Substitutions in a nanobody against an FCD domain-containing protein

The binder covers a largely nonpolar surface on an FCD domain-containing protein from Sphingomonadales, formed by two helical stretches, the loop joining them and the end of the chain. All structures and binding outcomes here are computed predictions, and none comes from an experiment.

Target sequence: MASLATELPRQIQRVQEEVIPLYESLRGMPNVMVEPTIAMMKHACNEAIKAAASGDVIAMMRWHEELKGIEA

Starting nanobody sequence: QVQLVESGGGSAQPGGSLRLSCAVSGSNFSILVLGWFRQAPGKQRELVARIYRVGGITNYADSVKGRFTISRDNGWNTVYLQSNSLKPEDSAVYYCNVITFDRDTREIYEYWGQGTQVTVSS

Predicted complex (target, then binder):
Amino acid sequence: MASLATELPRQIQRVQEEVIPLYESLRGMPNVMVEPTIAMMKHACNEAIKAAASGDVIAMMRWHEELKGIEA
Amino acid sequence: QVQLVESGGGSAQPGGSLRLSCAVSGSNFSILVLGWFRQAPGKQRELVARIYRVGGITNYADSVKGRFTISRDNGWNTVYLQSNSLKPEDSAVYYCNVITFDRDTREIYEYWGQGTQVTVSS
Repeated sequence: MASLATELPRQIQRVQEEVIPLYESLRGMPNVMVEPTIAMMKHACNEAIKAAASGDVIAMMRWHEELKGIEA
Repeated sequence: QVQLVESGGGSAQPGGSLRLSCAVSGSNFSILVLGWFRQAPGKQRELVARIYRVGGITNYADSVKGRFTISRDNGWNTVYLQSNSLKPEDSAVYYCNVITFDRDTREIYEYWGQGTQVTVSS
């Protein structure tokens, strides 16, 4: 399924459930500062959720591209 | 299994520059964090710089801010440290450091290079 209405929630879920927890697991390591990276990912997910809720297709496309670039 | 190969070390005069490189190779892993550490004789290994795969966010030791720049190639196969305005206190063995996510074991692993010497004459 390639529609934005399907793909955007899938990317939000992937980042929330796969990528963010992976970076959170690094917190215990010495000399690791992941909070800015985690904050950036959470911000992108929150903005994508807001865009979907408002039906703002331009914002949805923008945040879909941002989330796609978040890999683990 | 991840392999790290450092290069670019050597001697410099105060105020000079060096560019360190670290080639990262292997299979079935994702890079999470790339970095450089250093260790001078009689001192503990210390962080110099890190770059995080997601967002490309960088972090530097206070002692190198404004003088050193960490970067990487587009494929995340090589990490660089551009070391400008070098001082004698920058003399150390510099180590490449990588934190990975292994897709087979689904574990996080930390890897270290063998080190490359940087010597800044006093």

Residues are numbered sequentially along each chain, without an antibody numbering scheme. At the start, the binder's CDR1 and CDR3 loops lie against target L22, Y23, L26 and M29, with CDR1 also reaching the terminal A72. CDR2 runs from target N31 and M33 across P36, T37 and M41 to I70 and E71, and framework residues F37 and L47 rest against target N31. Each step modifies the best design so far and is compared with it.

Step 1 combines L32M in CDR1, V54I in CDR2 and I108T in CDR3, and computed binding goes down sharply. Methionine keeps the leucine's contacts with target Y23 and L26 and adds L22, while threonine still touches target L26. Isoleucine fills the valine's place among target Y23, T37, M41 and I70 but loses the backbone hydrogen bond to Y23. The larger residue may shift CDR2, though the three effects cannot be separated.

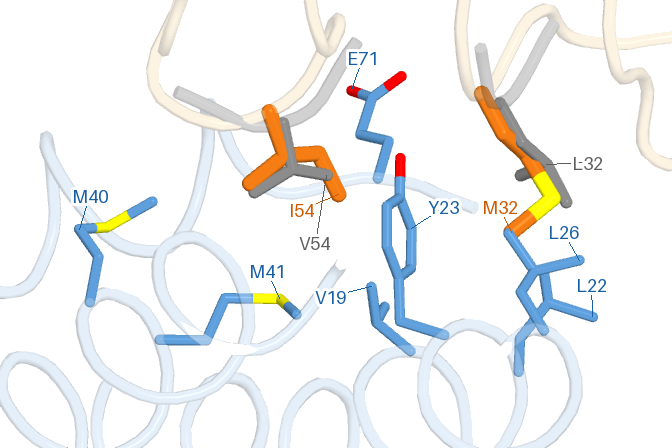
V54I and L32M near target L22, Y23, L26 and M41, with old side chains in gray, new ones in orange and target residues in blue. Throughout, dashed lines are the polar contacts of just the one model drawn; only those that persist from model to model count as bonds in the text.

Step 2 makes L32V together with R50I and R53V in CDR2, giving a far poorer predicted binder. The shorter residue 32 holds on to target Y23 but no longer reaches L26. Replacing the arginines removes the hydrogen bond from position 50 to the target N31 backbone and the salt bridge from position 53 to target E71, and their nonpolar replacements hardly meet the target. Any of these losses could contribute.

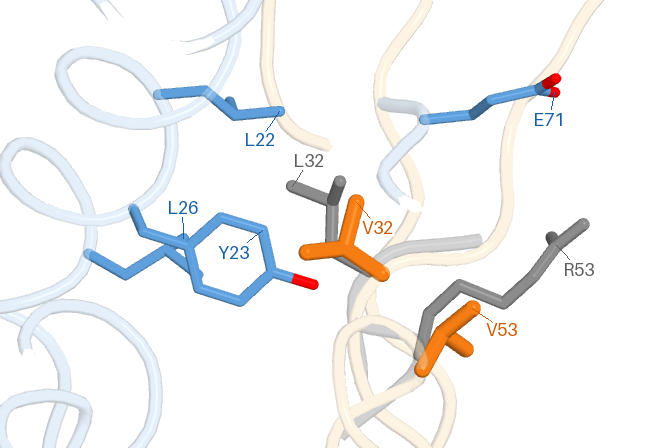
L32V and R53V with target L22, Y23, L26 and E71.

In step 3, S30L in CDR1 comes out far behind in the prediction. Serine hydrogen bonds to the backbone of target A72, whereas leucine only lies against E71 and A72. Binder V54 also loses its backbone hydrogen bond to target Y23, which suggests that bulk beside the target's tail disturbs the fit further along.

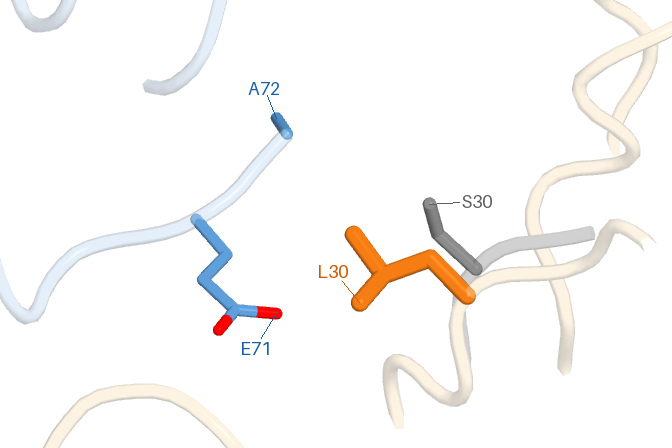
S30L beside target E71 and A72.

Step 4 brings R50K, G55L in CDR2 and I108S, a set computed to be strongly unfavorable. Originally R50 bonds to the target N31 backbone, G55 grazes target M40 and I108 rests on target L26. The variant has no reliable modelled placement, so its contacts cannot show which change matters.

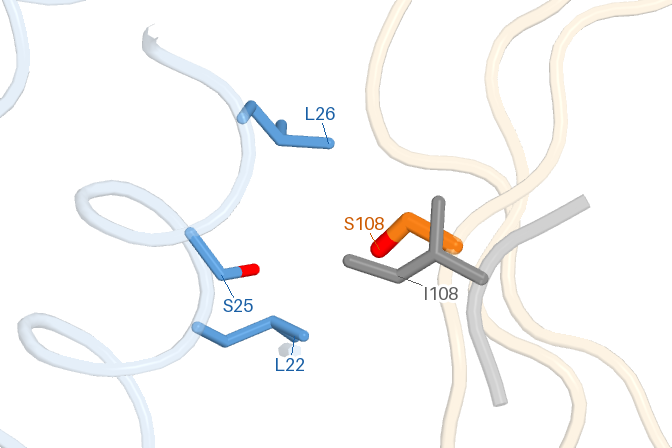
I108S with target L22, S25 and L26.

Step 5 is L32F alone, and computed binding falls steeply. Leucine fits against target Y23 and L26 while its backbone hydrogen bonds to Y23. With phenylalanine the complex cannot be placed with confidence, perhaps because a rigid ring does not fit that space.

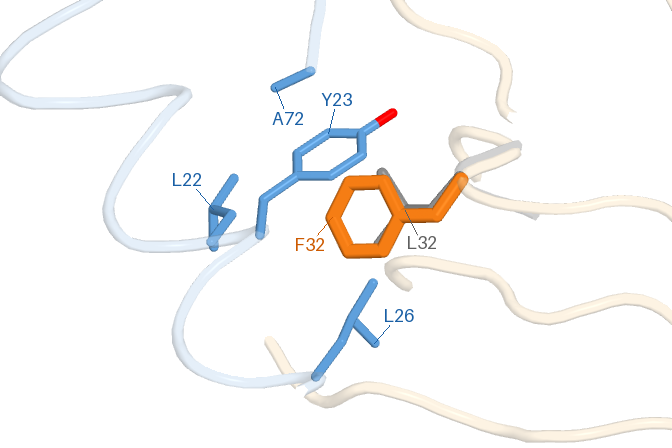
L32F with target L22, Y23, L26 and A72.

Step 6, I99P in CDR3, yields a much poorer predicted binder. Isoleucine supplies nonpolar contact with target M29, and no dependable arrangement emerges without it. Proline restricts the backbone and lacks an amide hydrogen, so it may distort the base of the loop as well as shorten the side chain's reach.

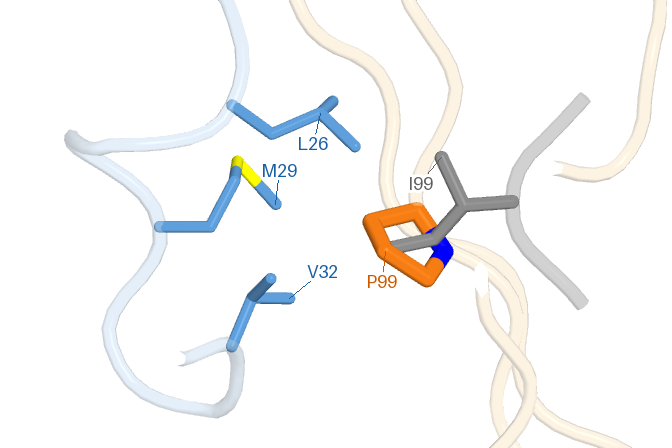
I99P with target L26, M29 and V32.

In step 7, I57V in CDR2 leaves computed binding about the same. Isoleucine sits against target P36 and T37, which valine, one carbon smaller, only brushes. Close packing here seems to contribute little, and the starting design remains the best so far.

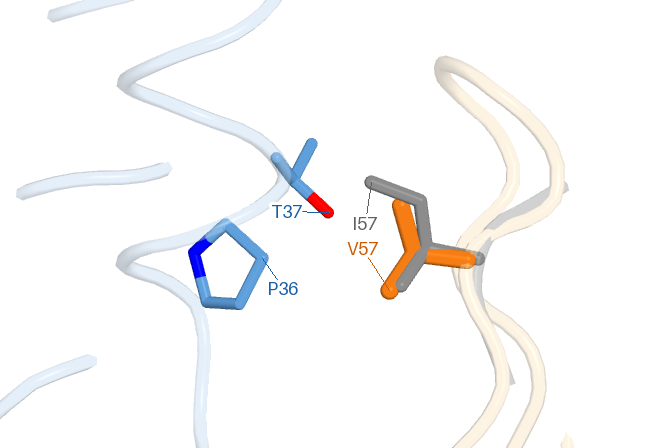
I57V beside target P36 and T37.

Step 8 joins I57V to I99L and I108M and comes out well behind in the prediction. The complex is too uncertain to show what replaces the isoleucine contacts with target P36, T37, M29 and L26. Since I57V alone is neutral, suspicion falls on the CDR3 pair, where keeping the side chains nonpolar may not make up for changing their shape.

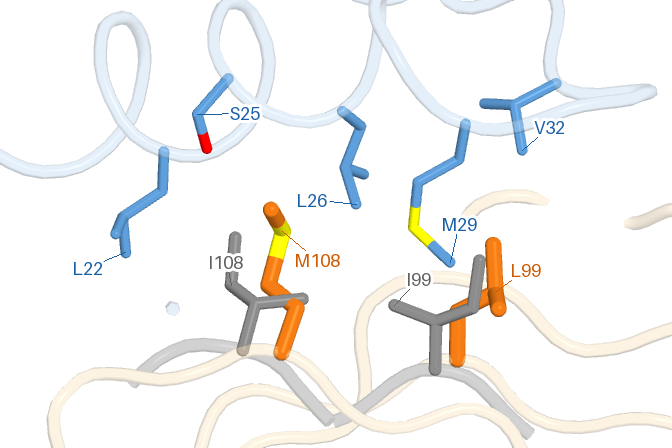
I108M and I99L with target L22, L26, M29 and V32.

Step 9 combines S30Y with I99L and F101W in CDR3, and is computed to be highly unfavorable. Tyrosine extends the serine's hydrogen bonding from the target A72 backbone to that of E71, and lies against both residues. Leucine retains target M29 and tryptophan retains target L22. These contacts do not explain the drop, although bulk at position 30 also accompanies the one in step 3.

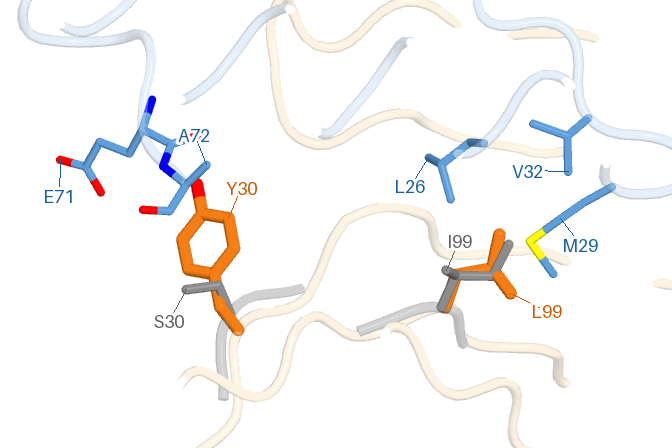
S30Y and I99L with target L26, M29, E71 and A72.

With G55T, I108A and the CDR3 substitution E110L in step 10, computed binding drops a long way. The changes add a branched side chain near target M40, trim the one covering target L26 and remove a charge beside target M29. The resulting placement is unreliable, leaving the cause unresolved.

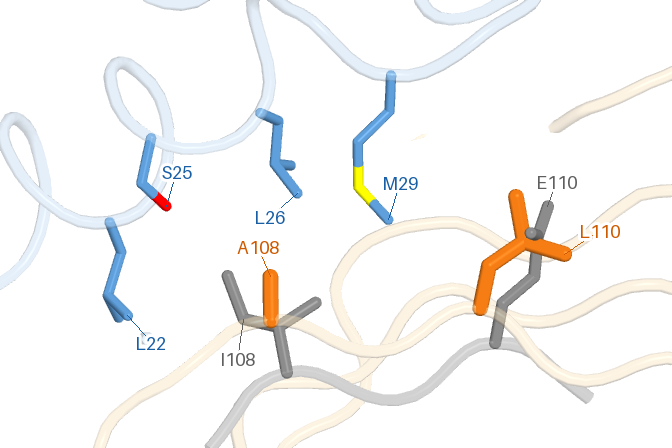
I108A and E110L with target L22, S25, L26 and M29.

Step 11 makes F101Y, R103L and T105E, all in CDR3, and the result is a far poorer predicted binder. Tyrosine meets target L22 as phenylalanine does, and positions 103 and 105 have no persistent target contact before or after. Elsewhere, binder L47 and N59 part from target N31 and M33. The loop's more negative charge or an altered shape might matter, but the local contacts offer no explanation.

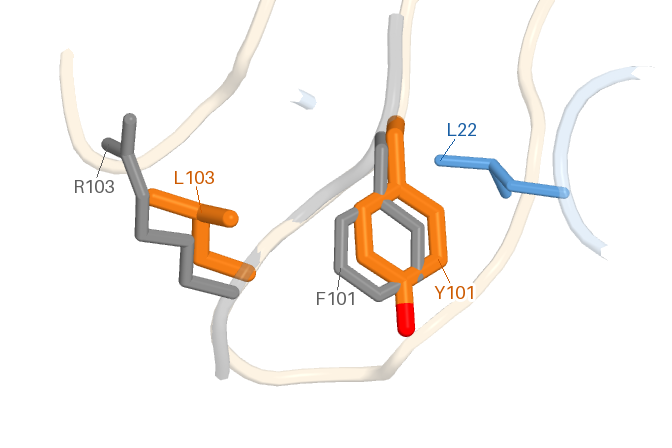
F101Y and R103L with target L22.

Step 12, N59M in CDR2, comes out behind in the prediction. Both asparagine and methionine lie against target M33, so the contacts do not account for the difference. Pairing one nonpolar side chain with another brings no predicted benefit here.

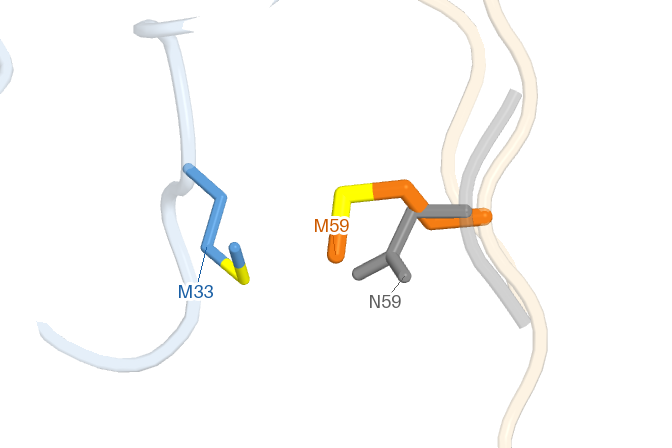
N59M beside target M33.

In step 13, I108Q alone is computed to be very unfavorable. Glutamine still touches target L26 and adds a hydrogen bond to target S25, while binder L47 loses target N31. The new bond probably cannot repay the loss of a branched, nonpolar cover for L26. None of the changes up to here is kept.

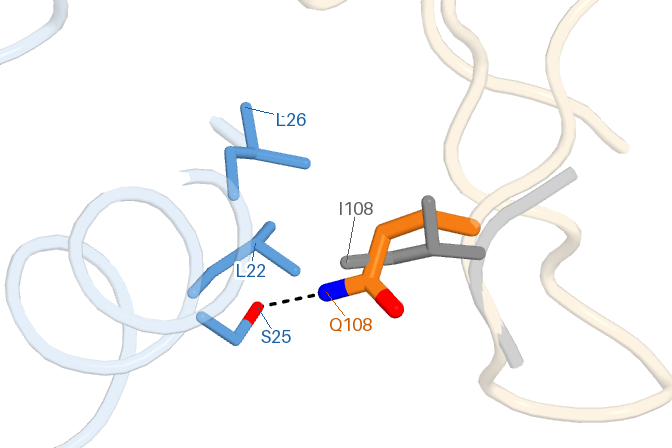
I108Q with target L22, S25 and L26.

Step 14 is Y52N in CDR2, and computed binding goes up. Asparagine gives up the ring's packing on target M33 and V34, but preserves the hydrogen bond to the M33 backbone, adds one to target T37 and touches target Y23. Binder R50 shifts its bond from the target N31 backbone to that of P30, and binder R53 gains a backbone hydrogen bond to target Y23. Binder F37 and E110 lose target N31 and M29. The smaller polar residue may let CDR2 settle closer to the helices, and this becomes the best design so far.

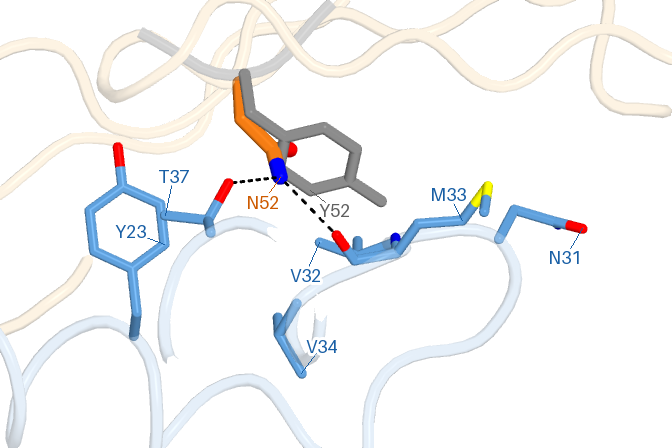
Y52N with target Y23, M33, V34 and T37.

Step 15 applies S30G, N52Y and F101Y, producing a better predicted binder. Glycine gives up the serine's contact with target A72, while Y101 keeps target L22, reaches A72 and hydrogen bonds to its backbone. The restored Y52 trades target Y23 and T37 for packing on M33 and V34. Binder F37 and R50 return to target N31, and binder I99 gains target L26.

Because position 52 is back to tyrosine, the gain over the start belongs to S30G and F101Y as a pair. Removing the serine plausibly makes room for Y101 at the target's tail, which it does not reach in step 11, but neither substitution is tested alone. This design is carried forward.

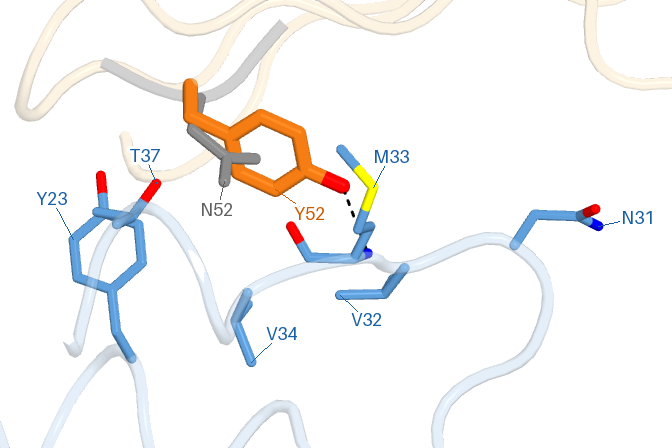
N52Y with target Y23, M33, V34 and T37.

In step 16, R50H comes out ahead in the prediction. Histidine keeps the arginine's hydrogen bond to the target N31 backbone and adds packing against N31 and V32. A compact ring that can both bond and pack appears to suit this target loop better than a long, flexible, charged chain. H50 joins the best design so far.

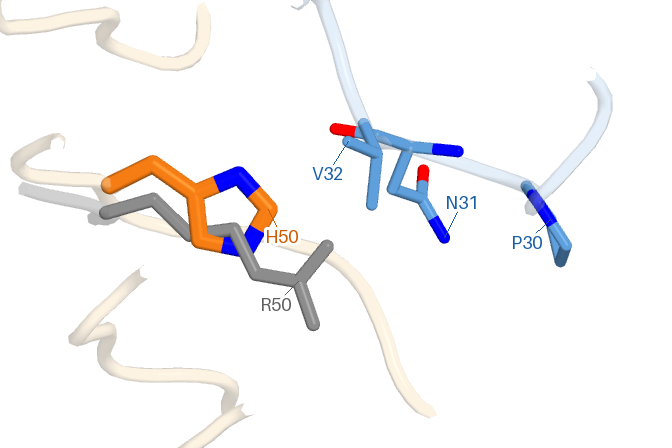
R50H with target P30, N31 and V32.

Step 17, Y101W, leaves computed binding essentially unchanged. Tryptophan covers target L22 and A72 as tyrosine does but lacks the hydrogen bond to the A72 backbone, and binder V54 picks up contact with A72. The bond seems dispensable when a large ring spans both residues. Y101 stays.

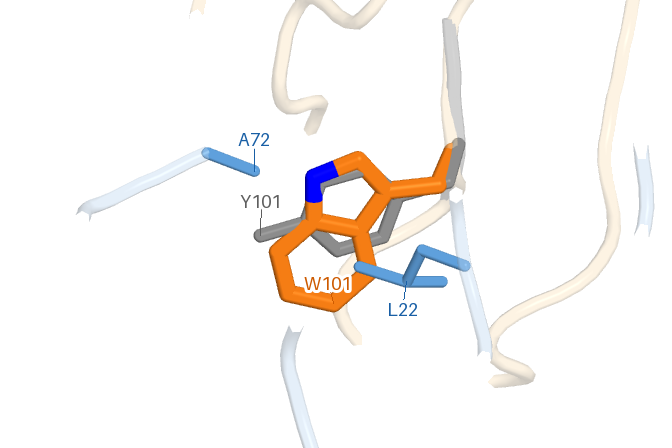
Y101W with target L22 and A72.

Step 18 combines Y52V, G55M and R103L, and is computed to be unfavorable. Valine touches target Y23 and T37 but cannot make the side-chain hydrogen bond to the M33 backbone that tyrosine and asparagine provide. Methionine gains target M40, M41 and I70, and position 103 loses its faint contact with target A72. Binder H50 swaps packing on target N31 for M33, and binder R53 loses its backbone bond to target Y23. The lost hydrogen bonds may outweigh the added packing, though no single substitution can be blamed, and the set is not kept.

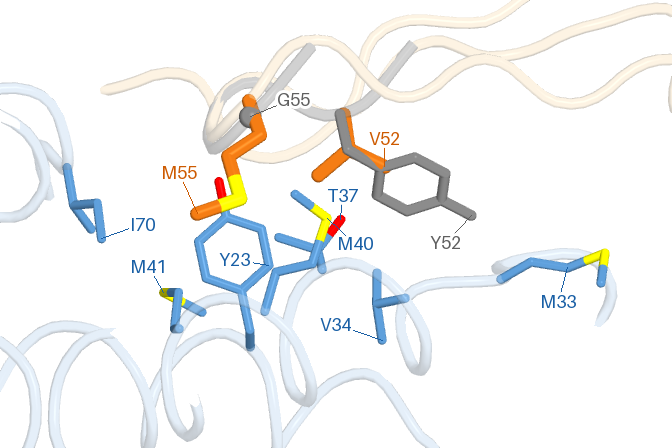
Y52V and G55M with target Y23, M33, T37, M40, M41 and I70.

In step 19, V54A comes out about level in the prediction. Alanine loses target T37 and I70 but keeps Y23 and M41, including the backbone hydrogen bond to Y23, and binder Y52 gains contact with Y23. Together with step 1, this suggests that the backbone's placement matters more than filling the space. V54 is retained.

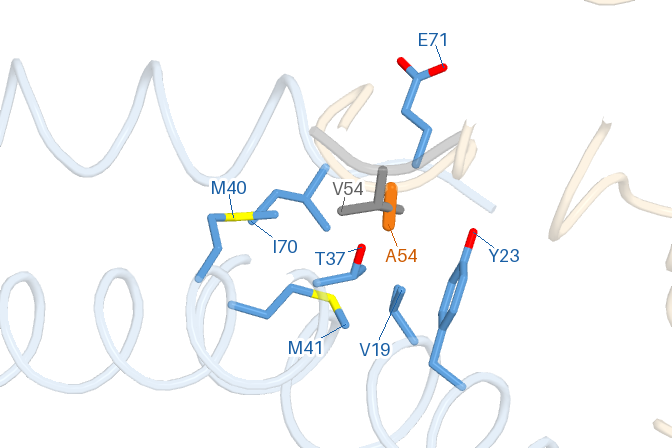
V54A with target Y23, T37, M41 and I70.

The best design overall is that of step 16, carrying S30G, R50H and F101Y. It is a far better predicted binder than the start, and its interface is modelled with confidence.

Final nanobody sequence: QVQLVESGGGSAQPGGSLRLSCAVSGSNFGILVLGWFRQAPGKQRELVAHIYRVGGITNYADSVKGRFTISRDNGWNTVYLQSNSLKPEDSAVYYCNVITYDRDTREIYEYWGQGTQVTVSS

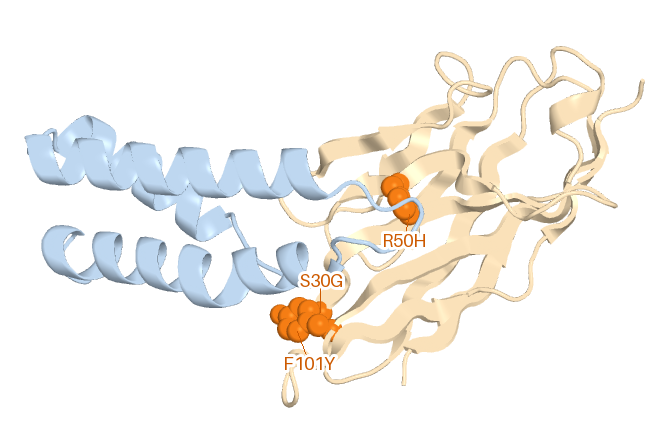
The whole final complex, with the target in pale blue, the binder in pale orange and side chains that differ from the start as orange spheres.

The predictions favor a binder that covers target L22, Y23, L26 and M29 with aliphatic side chains, here L32, I99 and I108, and offers target Y23 backbone hydrogen bonds from positions 32, 53 and 54. Valine or alanine serves at 54. Binder R106 also meets target L22 and bonds to the E18 backbone, while the starting salt bridge to target E71 is absent from the final interface.

Along the target's connecting loop, they favor side chains that can hydrogen bond to its backbone: histidine at binder position 50 for target N31, and tyrosine or asparagine at 52 for target M33. Binder F37, L47 and N59 complete that patch, and position 57 accepts isoleucine or valine. At the target's tail, they favor glycine at binder position 30 paired with tyrosine or tryptophan at 101, spanning target L22 and A72.

The predictions argue against bulk at binder position 30, phenylalanine at 32, methionine at 59, proline at 99 and glutamine at 108. Larger residues at 55 appear only in combinations that lose ground, so glycine is the cautious choice. On this surface, an added contact often fails to raise computed binding, especially when existing backbone hydrogen bonds or nonpolar packing are disturbed.